Client: My target is a DUF2190 family protein from Moraxellaceae, and my binder is a nanobody.

Target sequence: MANTTKSAIVAVTMLAMSELIGNRFVSAKGKQATADDPIFGIVPVDAKQGESVAVEILGVGIVESGGAIERGDKVGSDAQGCAVKSETGQFIALSSASGANEPVKVLLR

Starting nanobody: QVQLVESGGGLVQPGRSLRLSCAASGYISKNSKMAWYRQAPGKQRELVASIFGDEYPNYADSVKGRFTISRDNGKNTVYLQMNSLKPEDTAVYYCNVNSKDYWGQGTQVTVSS

The two are predicted to dock like this:
Amino acid sequence: MANTTKSAIVAVTMLAMSELIGNRFVSAKGKQATADDPIFGIVPVDAKQGESVAVEILGVGIVESGGAIERGDKVGSDAQGCAVKSETGQFIALSSASGANEPVKVLLR
Amino acid sequence: QVQLVESGGGLVQPGRSLRLSCAASGYISKNSKMAWYRQAPGKQRELVASIFGDEYPNYADSVKGRFTISRDNGKNTVYLQMNSLKPEDTAVYYCNVNSKDYWGQGTQVTVSS
């Protein structure tokens, strides 16, 4: 059953080029995103290298936080693919996190 | 430190149900990610379902519509309701907190006619 506060509109299939942890950012190279990576989208579930996985690219996705985030903050990836506040971040946080390892709604464009 | 204890596994016939529980001891955030993974003999451990606090459940395609993950916010306990069990669901089921940081020792589920 889907949570009604999540609304990913578009997902595309990508070949996982590394192990991917769910609810984290993935890069266009198919690897778990790191800091300063251009982010392709959010993988909602885990994937092993070599598997095809759905990646959410448009809409509202849920990302594990890497630190405290306020609603309205710009967010990008940390070294582990988690959402962190970043002045150059690609996305906007639609909810807050008080610290790491919490859910954050992000607007994917 | 966080300690996780799984329970509720067993031997059941195909088409039956089981409910797994995982009790966490030690501190975890009420919003933390908890998950169930499983590992069948000769296969890699795979995600079955995940949830943040009591929200945002996600499921592997192979279990969508049959399994339901839930969490009791007051008890640091995560559950997996497994309905319409198939022989392919036979595995050791592991509880996990914060993606891959903390693991339980697992509970065996065997689905056999």

Where do they meet?

Consultant: The target's site combines acidic residues (Glu19, Asp46, Glu64, Glu102) with nonpolar ones (Ile21, Val45, Ile62, Pro103), spread over strands and loops. Numbering runs sequentially along each chain, not by an antibody scheme. All structures and binding changes here are computed predictions, not measurements.

Client: The first candidate has asparagine in place of Tyr56 in CDR2, which rests against the target's Ile62 and Pro103. Keep, cut, or indifferent?

Consultant: Cut; predicted binding worsens sharply. Asparagine holds no steady contact, although the binder's Asn31 now reaches the target's Pro103. A small amide probably cannot cover that nonpolar patch as a ring does.

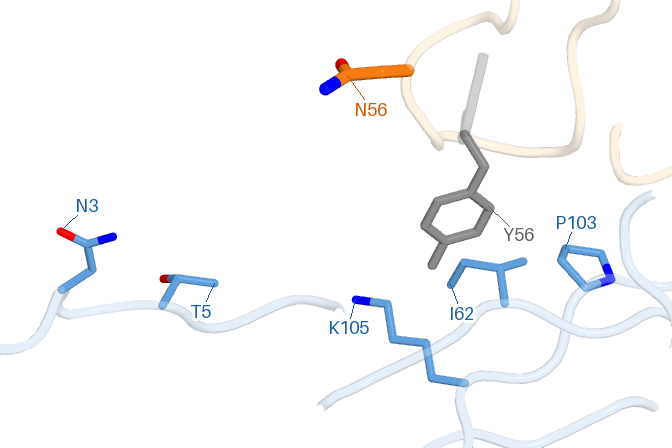
Asparagine in place of Tyr56 near the target's Ile62, Pro103 and Lys105, with the old side chain gray, the new one orange and target residues blue. The close-ups each come from a single predicted structure, whose polar contacts are dashed; the text goes by what most predictions agree on, which may be fewer bonds.

Client: What is the expected effect of arginine in place of Lys100, a CDR3 residue salt-bridged to the target's Glu19?

Consultant: It is expected to enhance binding, and becomes the baseline. Arginine bridges to both Glu19 and Asp46 on the target and lies against its Ile21, while the binder's Lys33 loses a hydrogen bond to the target's Asn23. The broad guanidinium group seems better suited to spanning two acids.

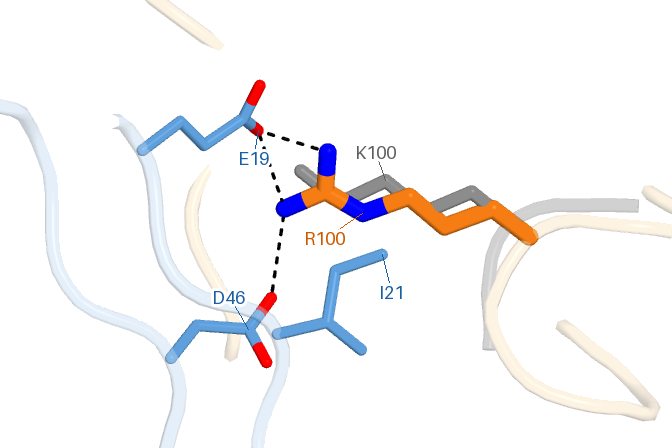
Arginine in place of Lys100, with the target's Glu19, Ile21 and Asp46.

Client: In CDR1, Asn31 touches the target's Glu102. Does lysine in its place tend to improve or spoil binding?

Consultant: It tends to improve predicted binding, so it joins Arg100 in the baseline. Lysine contacts the target's Pro103 as well as Glu102, and the binder's Lys33 regains its bond to the target's Asn23. Longer reach and a positive charge near an acid may both help, though no salt bridge appears.

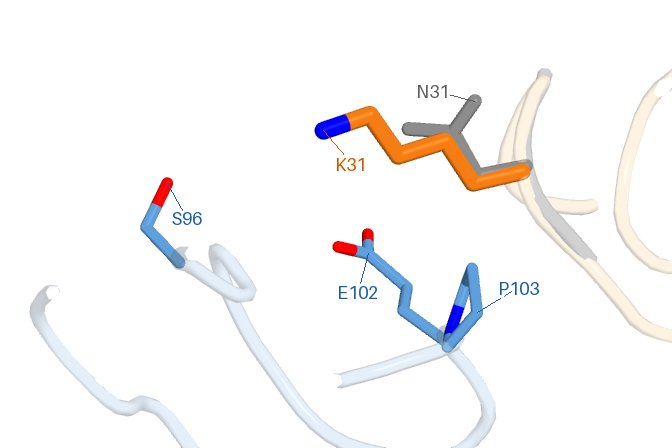
Lysine in place of Asn31, with the target's Ser96, Glu102 and Pro103.

Client: Would isoleucine in place of Tyr59, a CDR2 residue that only grazes the target's Val45, make the binder worse or better?

Consultant: Worse, in the prediction. Isoleucine has no lasting contact with the target. Losing so faint a touch hardly explains the result; the tyrosine may support the nanobody's own structure.

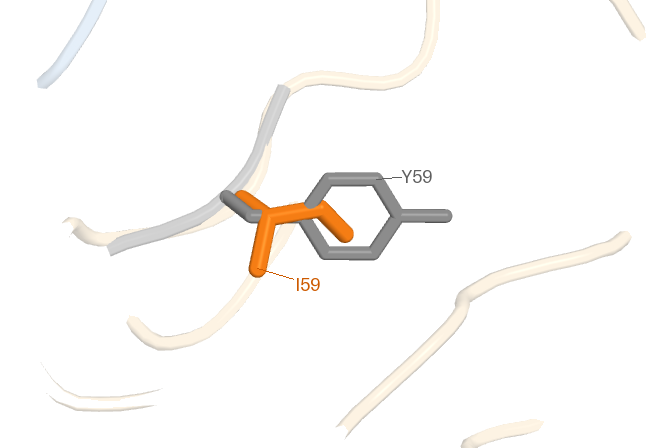
Isoleucine in place of Tyr59, with no target residue close enough to draw.

Client: Asn58 in CDR2 hydrogen-bonds to the backbone of the target's Pro44 and nestles against that residue and Val45. Your call on arginine in its place?

Consultant: Keep; predicted binding improves, and the baseline now carries Lys31, Arg58 and Arg100. Arginine itself retains only contact with the target's Pro44. However, the binder's Lys33 trades its bond to the target's Asn23 for a salt bridge with Glu64 and a backbone-to-backbone hydrogen bond with Asn101. The benefit may therefore be indirect.

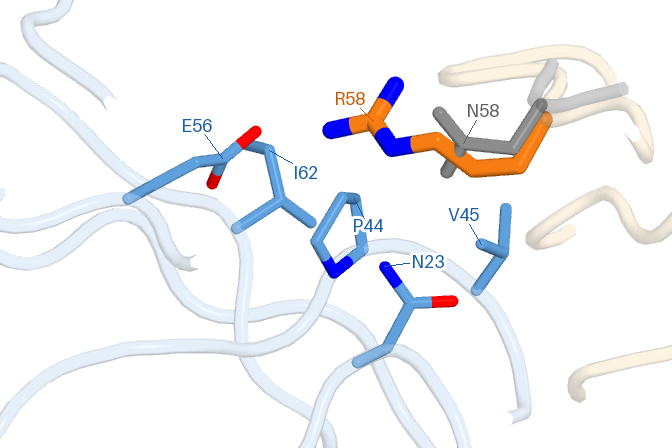
Arginine in place of Asn58, with the target's Asn23, Pro44, Val45, Glu56 and Ile62.

Client: The binder's Tyr56 now lies against the target's Ile62, Pro103 and Lys105. What should I expect from lysine in its place?

Consultant: It is expected to diminish binding greatly. Lysine finds no stable partner and the nanobody moves, costing its Lys33 the links to the target's Glu64 and Asn101, and its Leu47 the contact with the target's Val45. A flexible, charged chain looks a poor substitute for a flat ring.

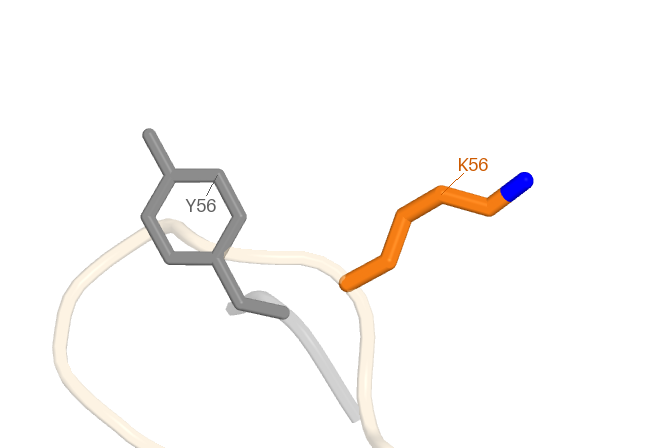
Lysine in place of Tyr56, with the old binder laid onto the new pose and no target residue close enough to draw.

Client: Ser99 in CDR3 hydrogen-bonds to the target's Glu64. Does glycine in its place improve or spoil binding?

Consultant: It spoils predicted binding badly. Glycine makes no steady contact, and the binder's Lys33 also loses its salt bridge to that glutamate. The serine hydroxyl may hold the acid where the lysine can reach it.

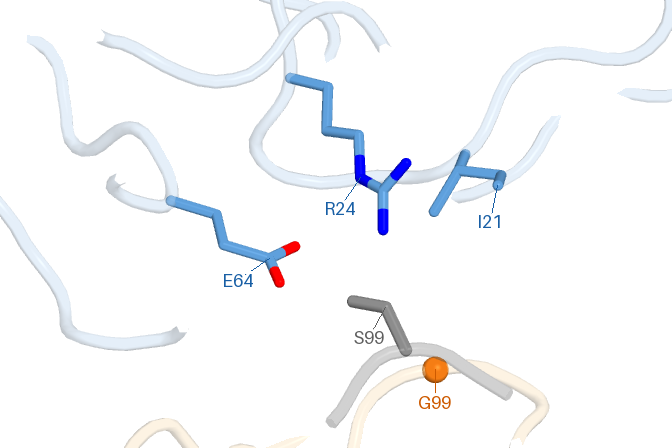
Glycine in place of Ser99, with the target's Ile21, Arg24 and Glu64.

Client: Phe52 in CDR2 sits among the target's Asn23, Ile62, Glu64, Glu102 and Pro103. Would asparagine in its place be worse or better?

Consultant: Far worse, as modelled. Asparagine keeps none of those contacts, and the nanobody docks differently. The large ring probably anchors the middle of the interface.

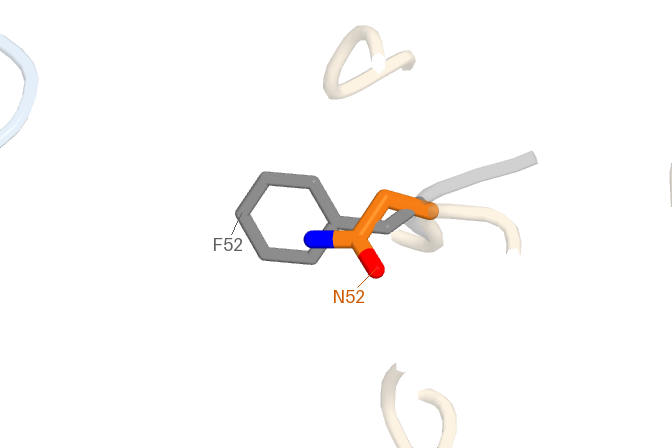
Asparagine in place of Phe52, with the old binder laid onto the new pose and no target residue close enough to draw.

Client: Give me a call on aspartate in place of Ser99, the hydrogen-bond partner of the target's Glu64.

Consultant: Cut; predicted binding falls steeply. Aspartate touches the target's Ile21 but puts negative charge near its Asp46 and Glu64. The binder's Lys33 loses the target's Glu64 and Asn101, and the binder's Ser29 loses its hydrogen bond to the target's Glu102. Repulsion likely compounds the loss of the hydroxyl.

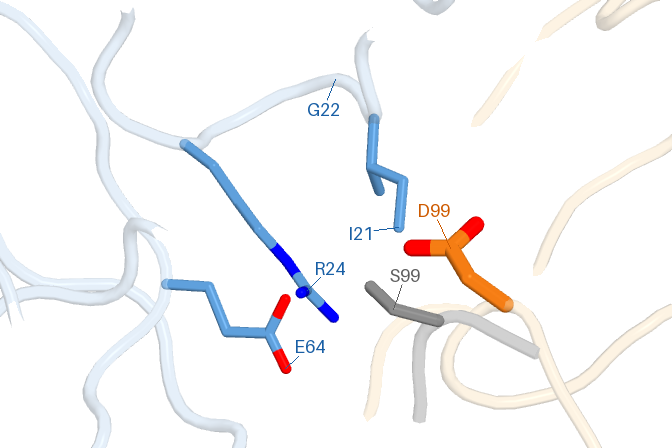
Aspartate in place of Ser99, with the target's Ile21, Gly22, Arg24 and Glu64.

Client: Lys33 in CDR1 bonds to the backbones of the target's Gly22 and Asn101 and forms a salt bridge with its Glu64. What is the expected effect of histidine in its place?

Consultant: It is expected to diminish binding. Only the backbone-to-backbone bond with the target's Asn101 survives. Shorter and mostly uncharged, histidine apparently cannot do the work of lysine's amino group.

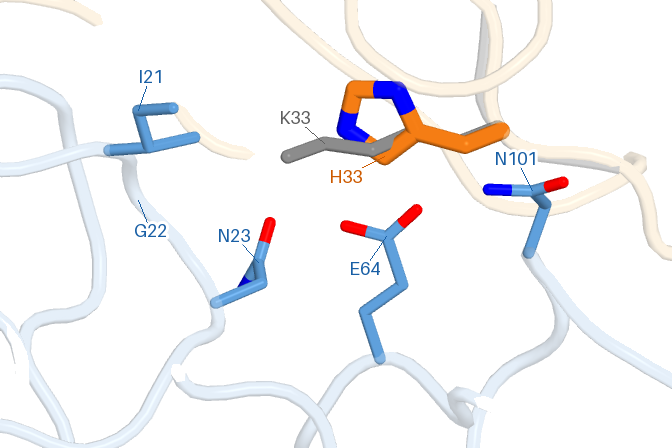
Histidine in place of Lys33, with the target's Gly22, Asn23, Glu64 and Asn101.

Client: Does leucine in place of Phe52, the ring amid the target's Asn23, Ile62, Glu64, Glu102 and Pro103, help or harm?

Consultant: It harms predicted binding severely. Leucine touches the target's Glu64, Asn101, Glu102 and Pro103, but misses Asn23 and Ile62, and the nanobody slides. The binder's Lys31 and Arg58 gain links to the target's Ser96 backbone and Asp46, respectively. However, the binder's Ser29, Lys33 and Tyr37 each lose a hydrogen bond, and Lys33 nears the target's like-charged Arg24. Being nonpolar seems insufficient without the ring's size and shape.

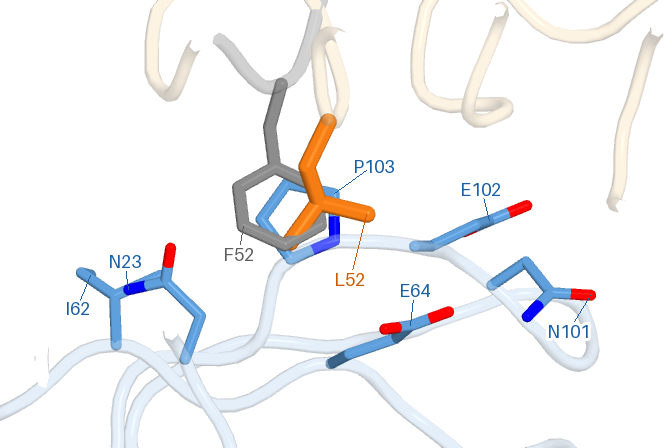
Leucine in place of Phe52, with the target's Asn23, Ile62, Glu64, Asn101, Glu102 and Pro103.

Client: Would valine in place of Tyr56, which covers the target's Ile62, Pro103 and Lys105, be worse or better?

Consultant: Much worse, by prediction. Valine holds no steady contact. The binder's Lys33 swaps the target's Glu64 and Asn101 for Asn23, and the binder's Leu47 leaves the target's Val45. Together with asparagine and lysine, this suggests the patch needs a broad ring with enough reach.

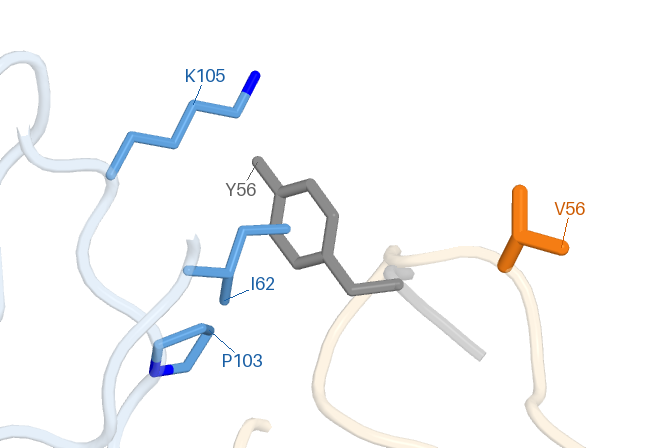
Valine in place of Tyr56, with the target's Ile62, Pro103 and Lys105.

Client: The binder's Arg58 leans on the target's Pro44. Phenylalanine in its place: keep, cut, or indifferent?

Consultant: Cut; computed binding drops a long way. The ring meets the target's Val45 instead, and the binder's Leu47 loses that contact. The binder's Lys33 also lets go of the target's Glu64 and Asn101. A rigid ring may crowd out the leucine and unsettle the fit.

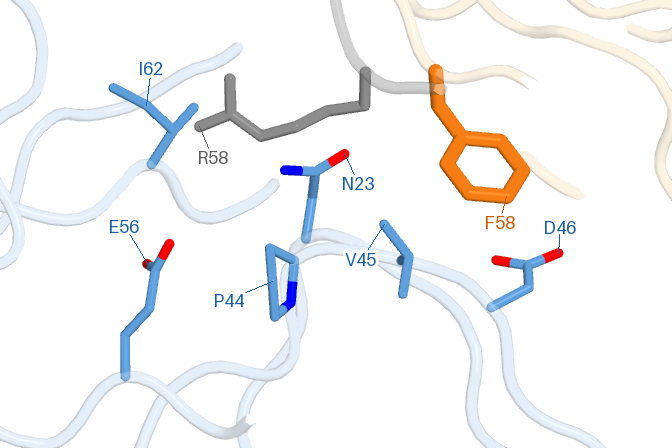
Phenylalanine in place of Arg58, with the target's Pro44, Val45, Asp46 and Ile62.

Client: The binder's Arg100 bridges the target's Glu19 and Asp46 and touches its Ile21. What is expected of threonine in its place?

Consultant: It is expected to weaken binding greatly. No reliable docking arrangement emerges, so the new contacts are uncertain. Threonine presumably lacks the length and charge to engage those acids.

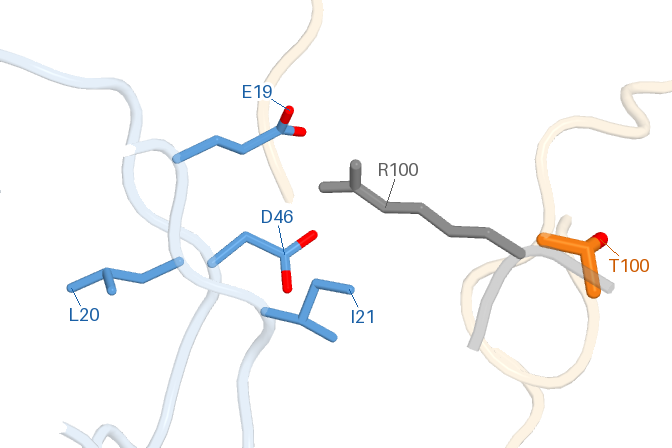
Threonine in place of Arg100, with the target's Glu19, Leu20, Ile21 and Asp46.

Client: Ser29 in CDR1 hydrogen-bonds to the target's Glu102. Does threonine in its place improve or spoil binding?

Consultant: It seems to do neither; predicted binding is about level, and serine stays. Threonine makes the same hydrogen bond, and its extra methyl group appears to matter little.

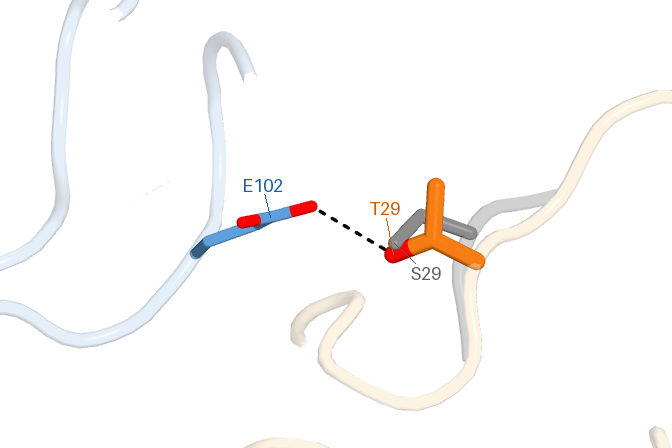
Threonine in place of Ser29, with the target's Glu102.

Client: Asn98 in CDR3 rests against the target's Asn101. Would glutamine in its place be worse or better?

Consultant: Worse, as computed. Glutamine merely brushes the target's Ile21, Arg24, Glu64 and Asn101. The binder's Lys33 exchanges the target's Glu64 for Asn23, and the binder's Arg58 leaves the target's Pro44. The longer amide may disturb a close fit.

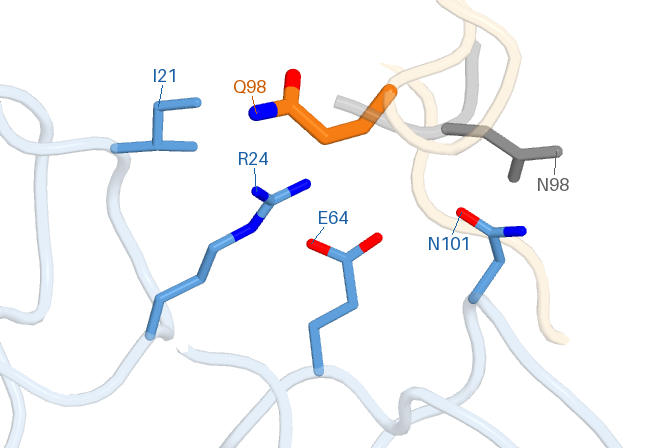
Glutamine in place of Asn98, with the target's Ile21, Arg24, Glu64 and Asn101.

Client: Your call on asparagine in place of Arg100, the partner of the target's Glu19, Asp46 and Ile21?

Consultant: Cut; predicted binding worsens greatly. Asparagine has no stable contact and the nanobody repositions. Its Ser29, Lys33 and Phe52 lose the target's Glu102, Asn101 and Ile62, respectively. As with threonine, a short neutral side chain seems unable to secure this acidic spot.

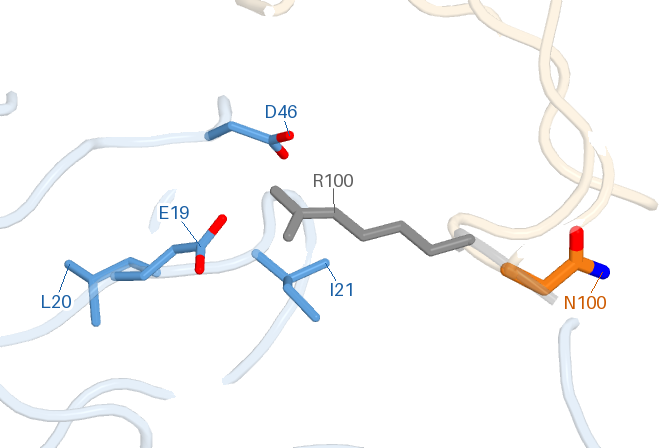
Asparagine in place of Arg100, with the target's Glu19, Leu20, Ile21 and Asp46.

Client: Which design is best overall?

Consultant: The one with lysine in place of Asn31, arginine in place of Asn58 and arginine in place of Lys100. It is predicted to bind far better than the starting nanobody, with a confidently modelled interface.

Final sequence: QVQLVESGGGLVQPGRSLRLSCAASGYISKKSKMAWYRQAPGKQRELVASIFGDEYPRYADSVKGRFTISRDNGKNTVYLQMNSLKPEDTAVYYCNVNSRDYWGQGTQVTVSS

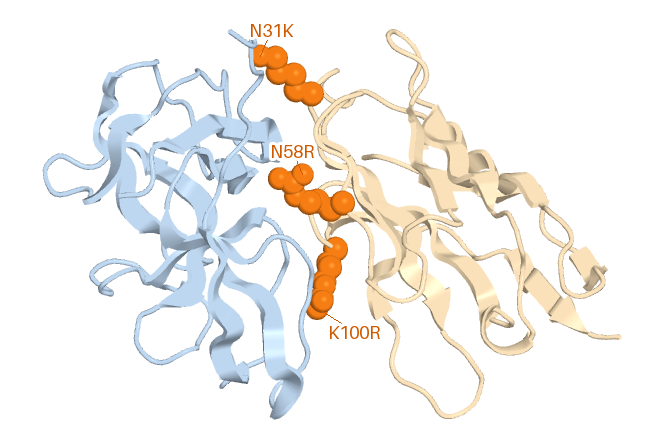
The whole final complex, with the target pale blue, the binder pale orange and side chains that differ from the start as orange spheres.

Client: What does this target want from a binder?

Consultant: The predictions favor aromatic rings, Phe52 and Tyr56, over the target's Ile62 and Pro103, and long positive side chains facing its acids: Arg100 for Glu19 and Asp46, Lys33 for Glu64, and Lys31 beside Glu102. Arginine is also favored at binder position 58, perhaps indirectly.

They favor small polar partners too: Ser99 for the target's Glu64, Asn98 against its Asn101, and serine or threonine at binder position 29 for its Glu102. The framework's Tyr37, Gln44 and Leu47 meet the target's loop around Asp46, though no candidate replaces them.

In the binder, they argue against giving up the rings at 52, 56 or 59, short neutral residues at 100, histidine at 33, phenylalanine at 58, a longer amide at 98, and glycine or a negative charge at 99.